# Substitutions in a minibinder against a bacterial YtoQ family protein

A tryptophan, with its broad indole ring, is the most distinctive residue of this mostly helical site on a bacterial YtoQ family protein. The starting design was a 94-residue minibinder. All structures and outcomes here were computed rather than measured, so read every effect on binding as a prediction.

Target sequence: MSLKLYLSGEIHTDWREQIIKGAAGLDVHFSGPVTDHEASDDCGVAIMGAEEDKFWHDHKGAKLNAIRTRKAISNADIVVVRFGDKYKQWNAAFDAGYASALGKSLIIMHGADHQHALKEVDAAALAVVETPNEVIRILTYVLDGKL

Starting binder: GSDSFDELLDDYPVDEFFSADELEYIRKLADKSVGRGIAIMLSLAKYMDEDDRSNVKKLLKYAKDNPEDDDAFIKVMFLFAKYAVAALKGIKKS

Predicted complex (target, then binder):
């Protein structure tokens, strides 16, 4: 059985692509706000930050995105939420709360400078990390038992 | 289009639960990057009890009144999601 990861949050870096590449040999399936529709074009949606693009300002798009997000988080084994430094991340905060309240294994990723502002979010997480590589190490441990 | 919020309201009979003033600031929030959280909340409003709906209204008003306080808004959105899930759990019990 493969693990299902939902990758939520910050949109201005390639952090999702780093995790997907680094996990290429692991039995893991990844999804994001729009990535569930198509395989190779899903990276483009992750780069664009679909939940904050003007395409997603449309209320019909918000309803479709909400249905997709709700299903993706519900089906996930692990939810990763990245909080970046430079952009408002209100949907990321909602996604973290939603995953936490559903009892999902939550991993929060942020820089050390955000520890105070995110302490309630971090307290709900099973792990708090700063880098994509730390996520890959967690996945390797979960799947292979390697420390 | 530009009137997509009215179409969203047609799908969810929220006027029973929210005043016109409250719907106006939900509209303002829906124009920001929190649209999918709003859609989830609206879809679940009828399954919330009155205390939870009241707390959701307080969180929405706080978010409207503090648009430049990103740290506070992060905490509000995190807590907002917990009421949505509480409503969802109530549906499963029914």
């Amino acid at each position: 059985m493969s693990l299902k990861l939902y990758l939520s949050g910050e949109i201005h870096t390639d952090w999702r692509e780093q995790i997907i590449k680094g996990a290429a040999g692991l039995d893991v399936h990844f999804s994001g706000p729009v990535t569930d529709h198509e395989a190779s074009d899903d990276c483009g949606v992750a780069i664009m930050g679909a939940e904050e693009d003007k395409f997603w300002h449309d209320h019909k798009g918000a309803k479709l995105n909400a249905i997709r997000t709700r299903k993706a988080i519900s089906n996930a084994d692990i939810v990763v939420v990245r909080f970046g430094d430079k952009y408002k991340q209100w949907n990321a905060a909602f996604d973290a709360g939603y995953a936490s309240a559903l009892g999902k294994s939550l991993i929060i990723m942020h820089g050390a400078d955000h520890q105070h502002a995110l302490k309630e979010v971090d307290a709900a997480a099973l792990a708090v990390v700063e880098t994509p590589n730390e996520v890959i190490r967690i996945l390797t441990y979960v799947l292979d038992g390697k420390l | 289009g530009s009137d997509s919020f009215d179409e969203l309201l047609d799908d969810y009979p929220v006027d029973e639960f929210f005043s016109a003033d409250e719907l106006e600031y939900i509209r303002k929030l829906a124009d920001k990057s929190v649209g999918r959280g709003i859609a989830i909340m609206l879809s679940l409003a009828k399954y919330m009890d009155e205390d939870d709906r009241s707390n959701v209204k307080k969180l929405l008003k706080y978010a409207k009144d503090n648009p430049e306080d990103d740290d506070a808004f992060i905490k509000v959105m995190f807590l907002f999601a917990k009421y949505a899930v509480a409503a969802l759990k109530g549906i499963k019990k029914s």

Each mutant was made from, and compared with, the best design up to that point, called the reference. All substitutions were in the binder.

## 1. F78T

F78T, in helix 5, underperformed the starting design in silico. It replaced a large aromatic ring with a small, polar, beta-branched side chain. Neither design could be placed reliably on the target, so no particular contact can be blamed.

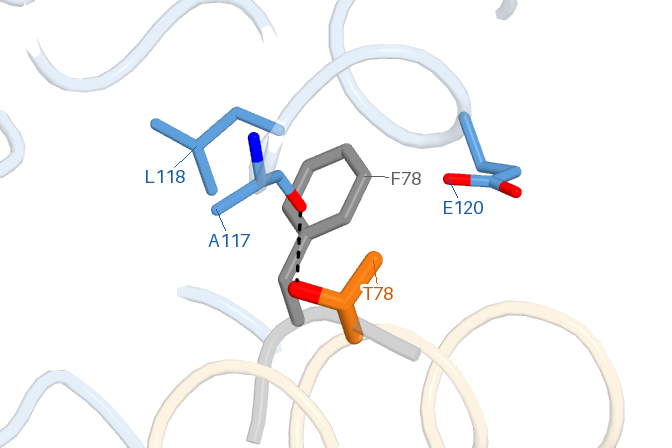
F78T with target Ala117, Leu118 and Glu120, the old binder overlaid on the new pose, showing the old side chain in gray, the new one in orange and target residues in blue. Here and below, any dashes link polar atoms that lie close in one sampled model; the description keeps to bonds found in a majority of the models.

## 2. F78I

F78I was predicted to impair binding. Again, neither model offered a trustworthy interface. Isoleucine kept the position hydrophobic, which suggests that hydrophobicity alone could not stand in for phenylalanine.

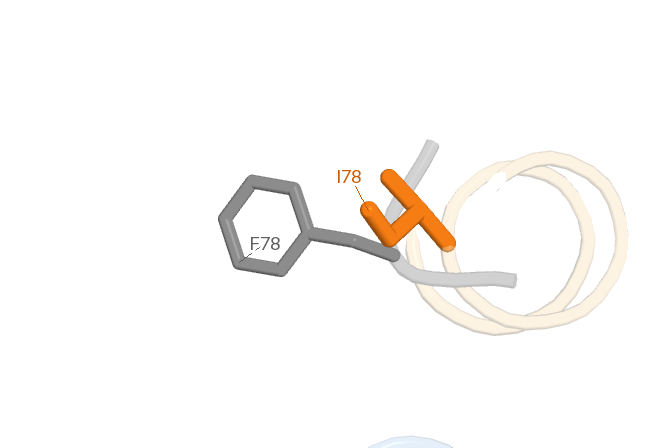
F78I, with the old binder overlaid on the new pose and no target residue near enough to draw.

## 3. D11P, K32R and F78L

Together, D11P in helix 1, K32R in helix 2 and F78L in helix 5 gave a poorer predicted binder. Its placement remained uncertain. Proline can disrupt a helix and leucine removed an aromatic ring, but neither effect was separable from the milder exchange of lysine for arginine.

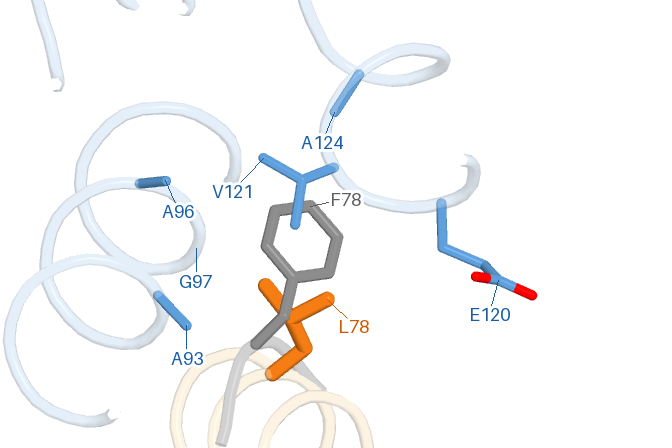
F78L with target Ala93, Ala96, Gly97, Glu120, Val121 and Ala124.

## 4. F78Y

The F78Y substitution was predicted to be deleterious. Tyrosine retained the ring and added a hydroxyl, which is costly to bury without a hydrogen-bond partner. With no dependable binding geometry, that explanation remained a guess.

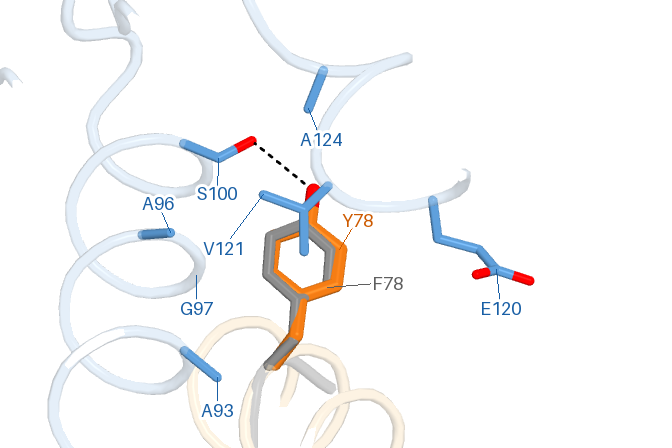
F78Y with target residues including Ala96, Gly97, Ser100 and Glu120.

## 5. V85L

With V85L in helix 5, the mutant underperformed in silico. Leucine usually suits a helix better than valine, so its extra bulk may have been the problem, though the models were too uncertain to show this.

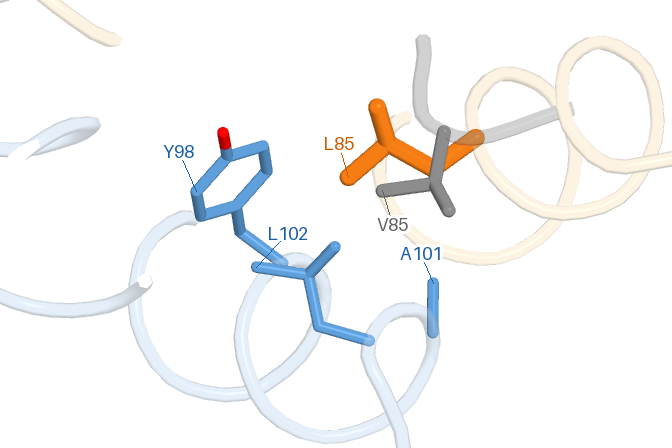
V85L with target Tyr98, Ala101 and Leu102.

## 6. A30Y, A39G and D70L

Combining A30Y, A39G and D70L was predicted to impair binding. These added bulk to helix 2, put a flexible glycine in helix 3 and removed a negative charge from helix 5. No credible interface emerged to indicate which mattered.

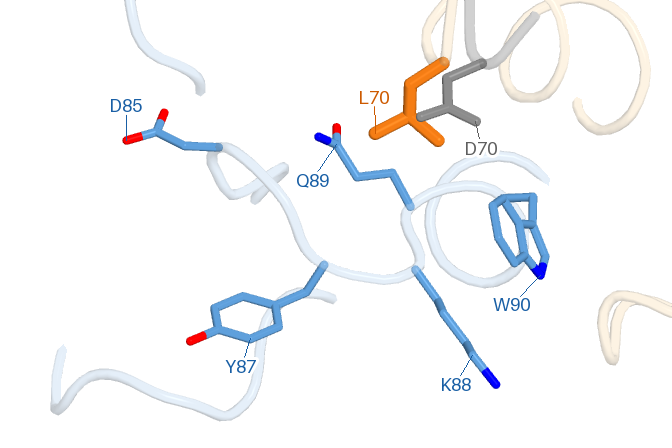
D70L with target Asp85, Tyr87, Lys88, Gln89 and Trp90.

## 7. F80K

F80K produced a poorer predicted binder. A flexible, charged side chain replaced an aromatic one in helix 5. Lost hydrophobic packing, within the binder or against the target, was plausible, but the contacts were unresolved in both designs.

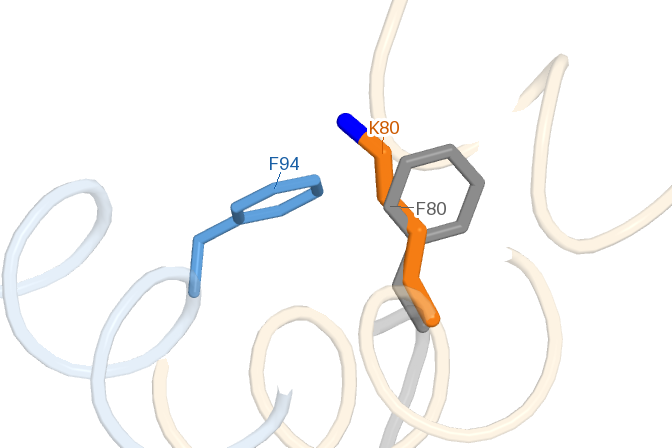
F80K with target Phe94.

## 8. F5H, R36K and I40D

The mutant carrying F5H in helix 1, plus R36K and I40D in helix 3, underperformed in silico. Two hydrophobic residues became polar or charged, while position 36 stayed positive but lost its guanidinium group. Without a settled pose, the cause could not be narrowed down.

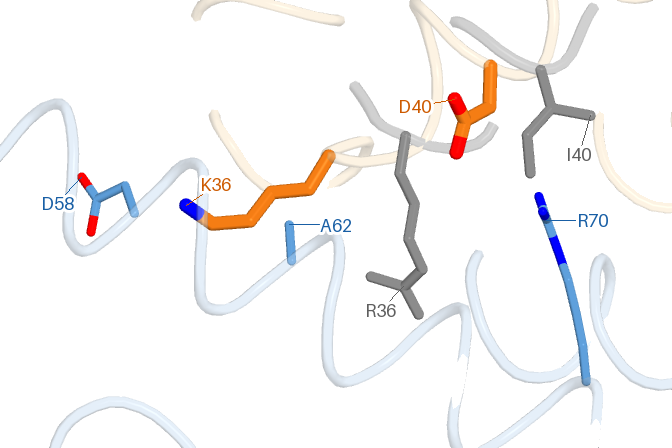
R36K and I40D with target Asp58, Ala62 and Arg70, the old binder overlaid on the new pose.

## 9. A39R, K75A and A81L

A39R in helix 3, with K75A and A81L in helix 5, was predicted to be deleterious. Two alanines grew much larger and a lysine was trimmed away. Crowding was one possibility, although there were no reliable contacts to check it against.

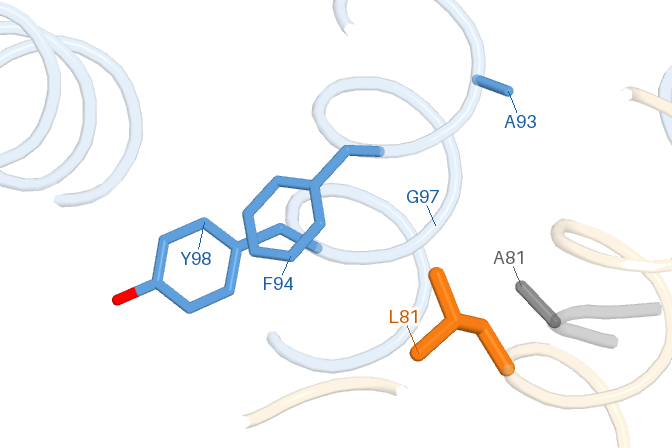
A81L with target Ala93, Phe94, Gly97 and Tyr98, the old binder overlaid on the new pose.

## 10. G1S, F78Y and K89R

G1S at the N terminus, with F78Y and K89R in helix 5, yielded a poorer predicted binder. How it sat on the target was unclear. F78Y had underperformed alone, and the two additions evidently did not rescue it. The starting design remained the reference.

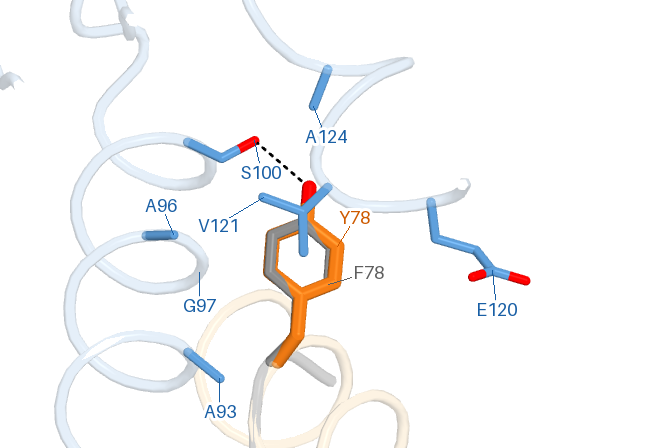
F78Y in the triple mutant, with target residues including Ala93, Ser100, Val121 and Ala124.

## 11. L79R

L79R, in helix 5, was predicted to improve binding. Whereas the Leu79 design had no well-defined placement, binder Arg79 formed a salt bridge with target Glu120. Arginine has the reach and positive charge to pair with a carboxylate, which leucine cannot do, and this pairing may have helped orient the helix. The mutant became the reference.

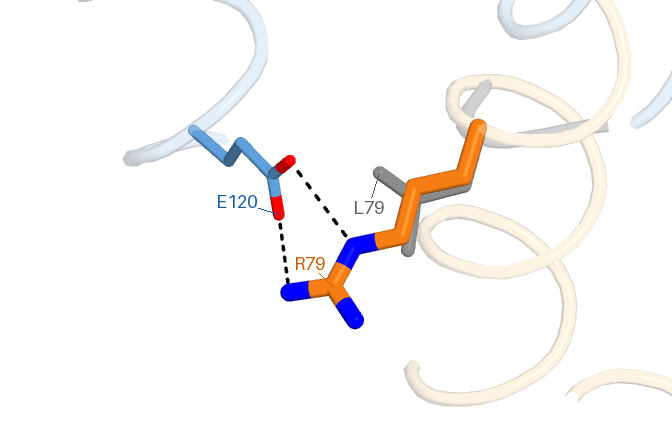
L79R with target Glu120.

## 12. F73M

Adding F73M in helix 5 gave a mutant that outperformed the reference in silico. Binder Phe73 had rested against target Trp90, and Met73 did too, so the contacts alone did not explain the gain. Flexible methionine may have fitted the indole more comfortably than a rigid ring. F73M was carried forward with L79R.

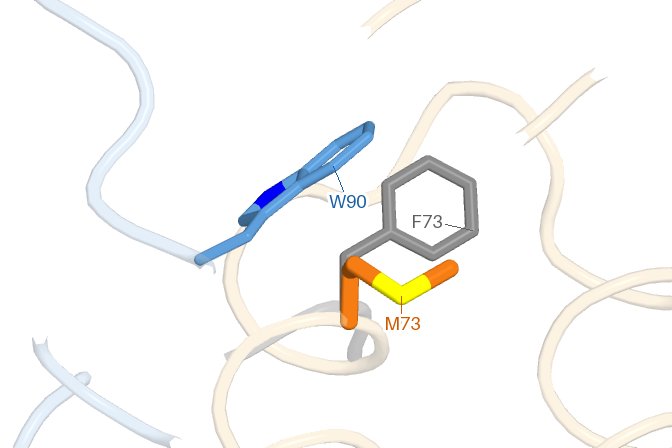
F73M with target Trp90.

## 13. V34G, M77F and L88E

V34G in helix 3, with M77F and L88E in helix 5, was predicted to improve binding by a large margin.

The clearest change was at binder position 88. Leucine had only grazed target Arg70 and Tyr98, whereas glutamate made a salt bridge with the arginine and a hydrogen bond to the tyrosine. One carboxylate thus served two polar partners. Binder Phe77 lay against target Trp90 and Phe94, as Met77 had, perhaps offering those rings a broader packing surface.

Binder Val34 had made slight contact with target Asn91, and Gly34 just brushed Trp90 and Asn91. Next door, however, the backbone of binder Ser33 gained a hydrogen bond to target Asn91, possibly because removing the valine allowed a closer approach. Elsewhere, binder Ile74 shifted from target Leu118 to Phe83, and binder Arg36 lost its hydrogen bond to target Thr69.

None of these substitutions was tested alone, so the credit belongs to the set. All three entered the reference.

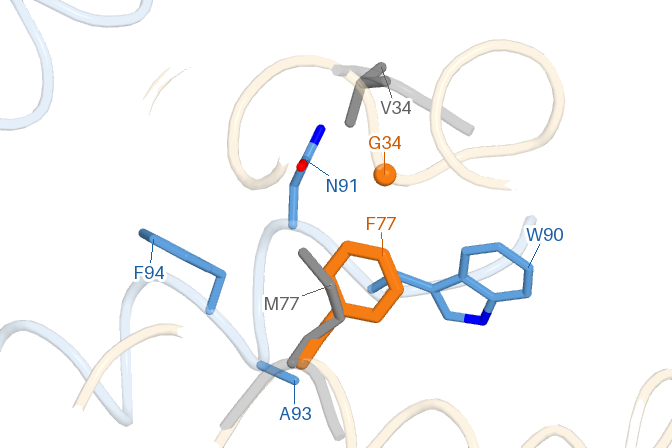
M77F and V34G with target Trp90, Asn91, Ala93 and Phe94.

## 14. K32A

K32A, in helix 2, was predicted to be roughly neutral. Binder Lys32 had leaned on target Trp90 while sitting near the like charge of target Lys88. Alanine removed that potential repulsion and still touched the tryptophan.

Meanwhile, binder Leu29 lost contact with target Trp90, binder Ile74 moved from target Phe83 back to Leu118, and binder Phe78 gained contact with target Ala93. These shifts may have offset any electrostatic relief, or the repulsion may have been weak to begin with. The substitution was not kept.

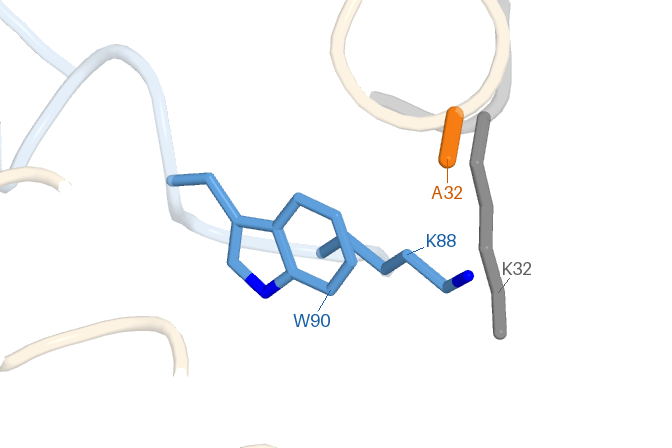
K32A with target Lys88 and Trp90.

## 15. A81G

A81G, in helix 5, left predicted binding about unchanged. Binder Ala81 had nestled against target Phe94, Gly97 and Tyr98, which glycine, lacking the methyl group, scarcely reached.

New contacts joined binder Phe78, Lys82 and Ala84 to target Ala93, Gly97 and Phe94, respectively, while binder Leu29 parted from target Trp90. The neighbors along the helix may therefore have compensated for the missing methyl. The reference retained alanine.

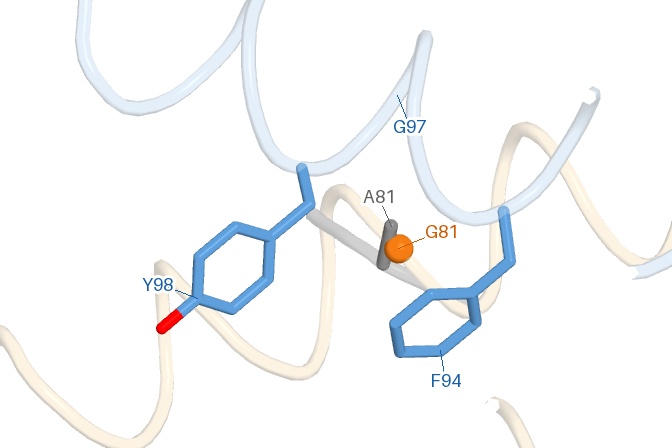
A81G with target Phe94, Gly97 and Tyr98.

## The final design

Mutant 13 was the best overall, carrying V34G, F73M, M77F, L79R and L88E. It was a far better predicted binder than the starting design, and its interface was modeled with confidence.

Final binder: GSDSFDELLDDYPVDEFFSADELEYIRKLADKSGGRGIAIMLSLAKYMDEDDRSNVKKLLKYAKDNPEDDDAMIKVFFRFAKYAVAAEKGIKKS

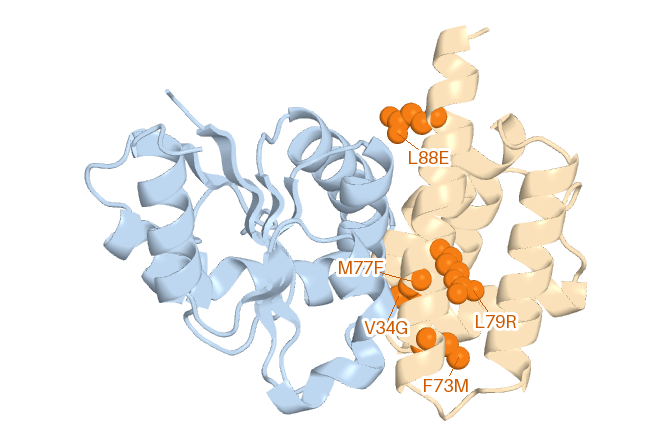
The whole final complex, with the target in pale blue, the binder in pale orange and side chains that differ from the start as orange spheres.

## What this target wants from a binder

The predictions favored hydrophobic packing around target Trp90 and Phe94. Binder Leu29, Lys32, Met73 and Phe77 gathered around the tryptophan, while Ile40, Phe77, Phe80 and Ala81 covered the phenylalanine. Binder Ile74 extended this surface to target Phe83, and binder Val85 to target Tyr98, Ala101 and Leu102. An aromatic partner was not automatically best: methionine was preferred to phenylalanine at position 73, while the reverse exchange at 77 belonged to the most beneficial set.

They also favored complementary charges around that patch: arginine at binder position 79 for target Glu120 and, on evidence from a combined mutant, glutamate at 88 for target Arg70 and Tyr98. The final model also paired binder Arg36 with target Asp95, and binder Asp11 with target Lys63. Small residues accompanied the close approach to target Asn91, which hydrogen-bonded to the backbones of binder Ser33 and Gly37.

As for what to avoid, the predictions disfavored threonine, isoleucine or tyrosine in place of binder Phe78, whose ring ultimately lay over target Ala96, Gly97, Glu120, Val121 and Ala124. They likewise disfavored lysine at binder position 80 and leucine at 85. Those comparisons came from uncertain poses, so a need for closely fitting nonpolar side chains there is an inference from the final model. Trimming binder Lys32 or Ala81 brought no predicted advantage.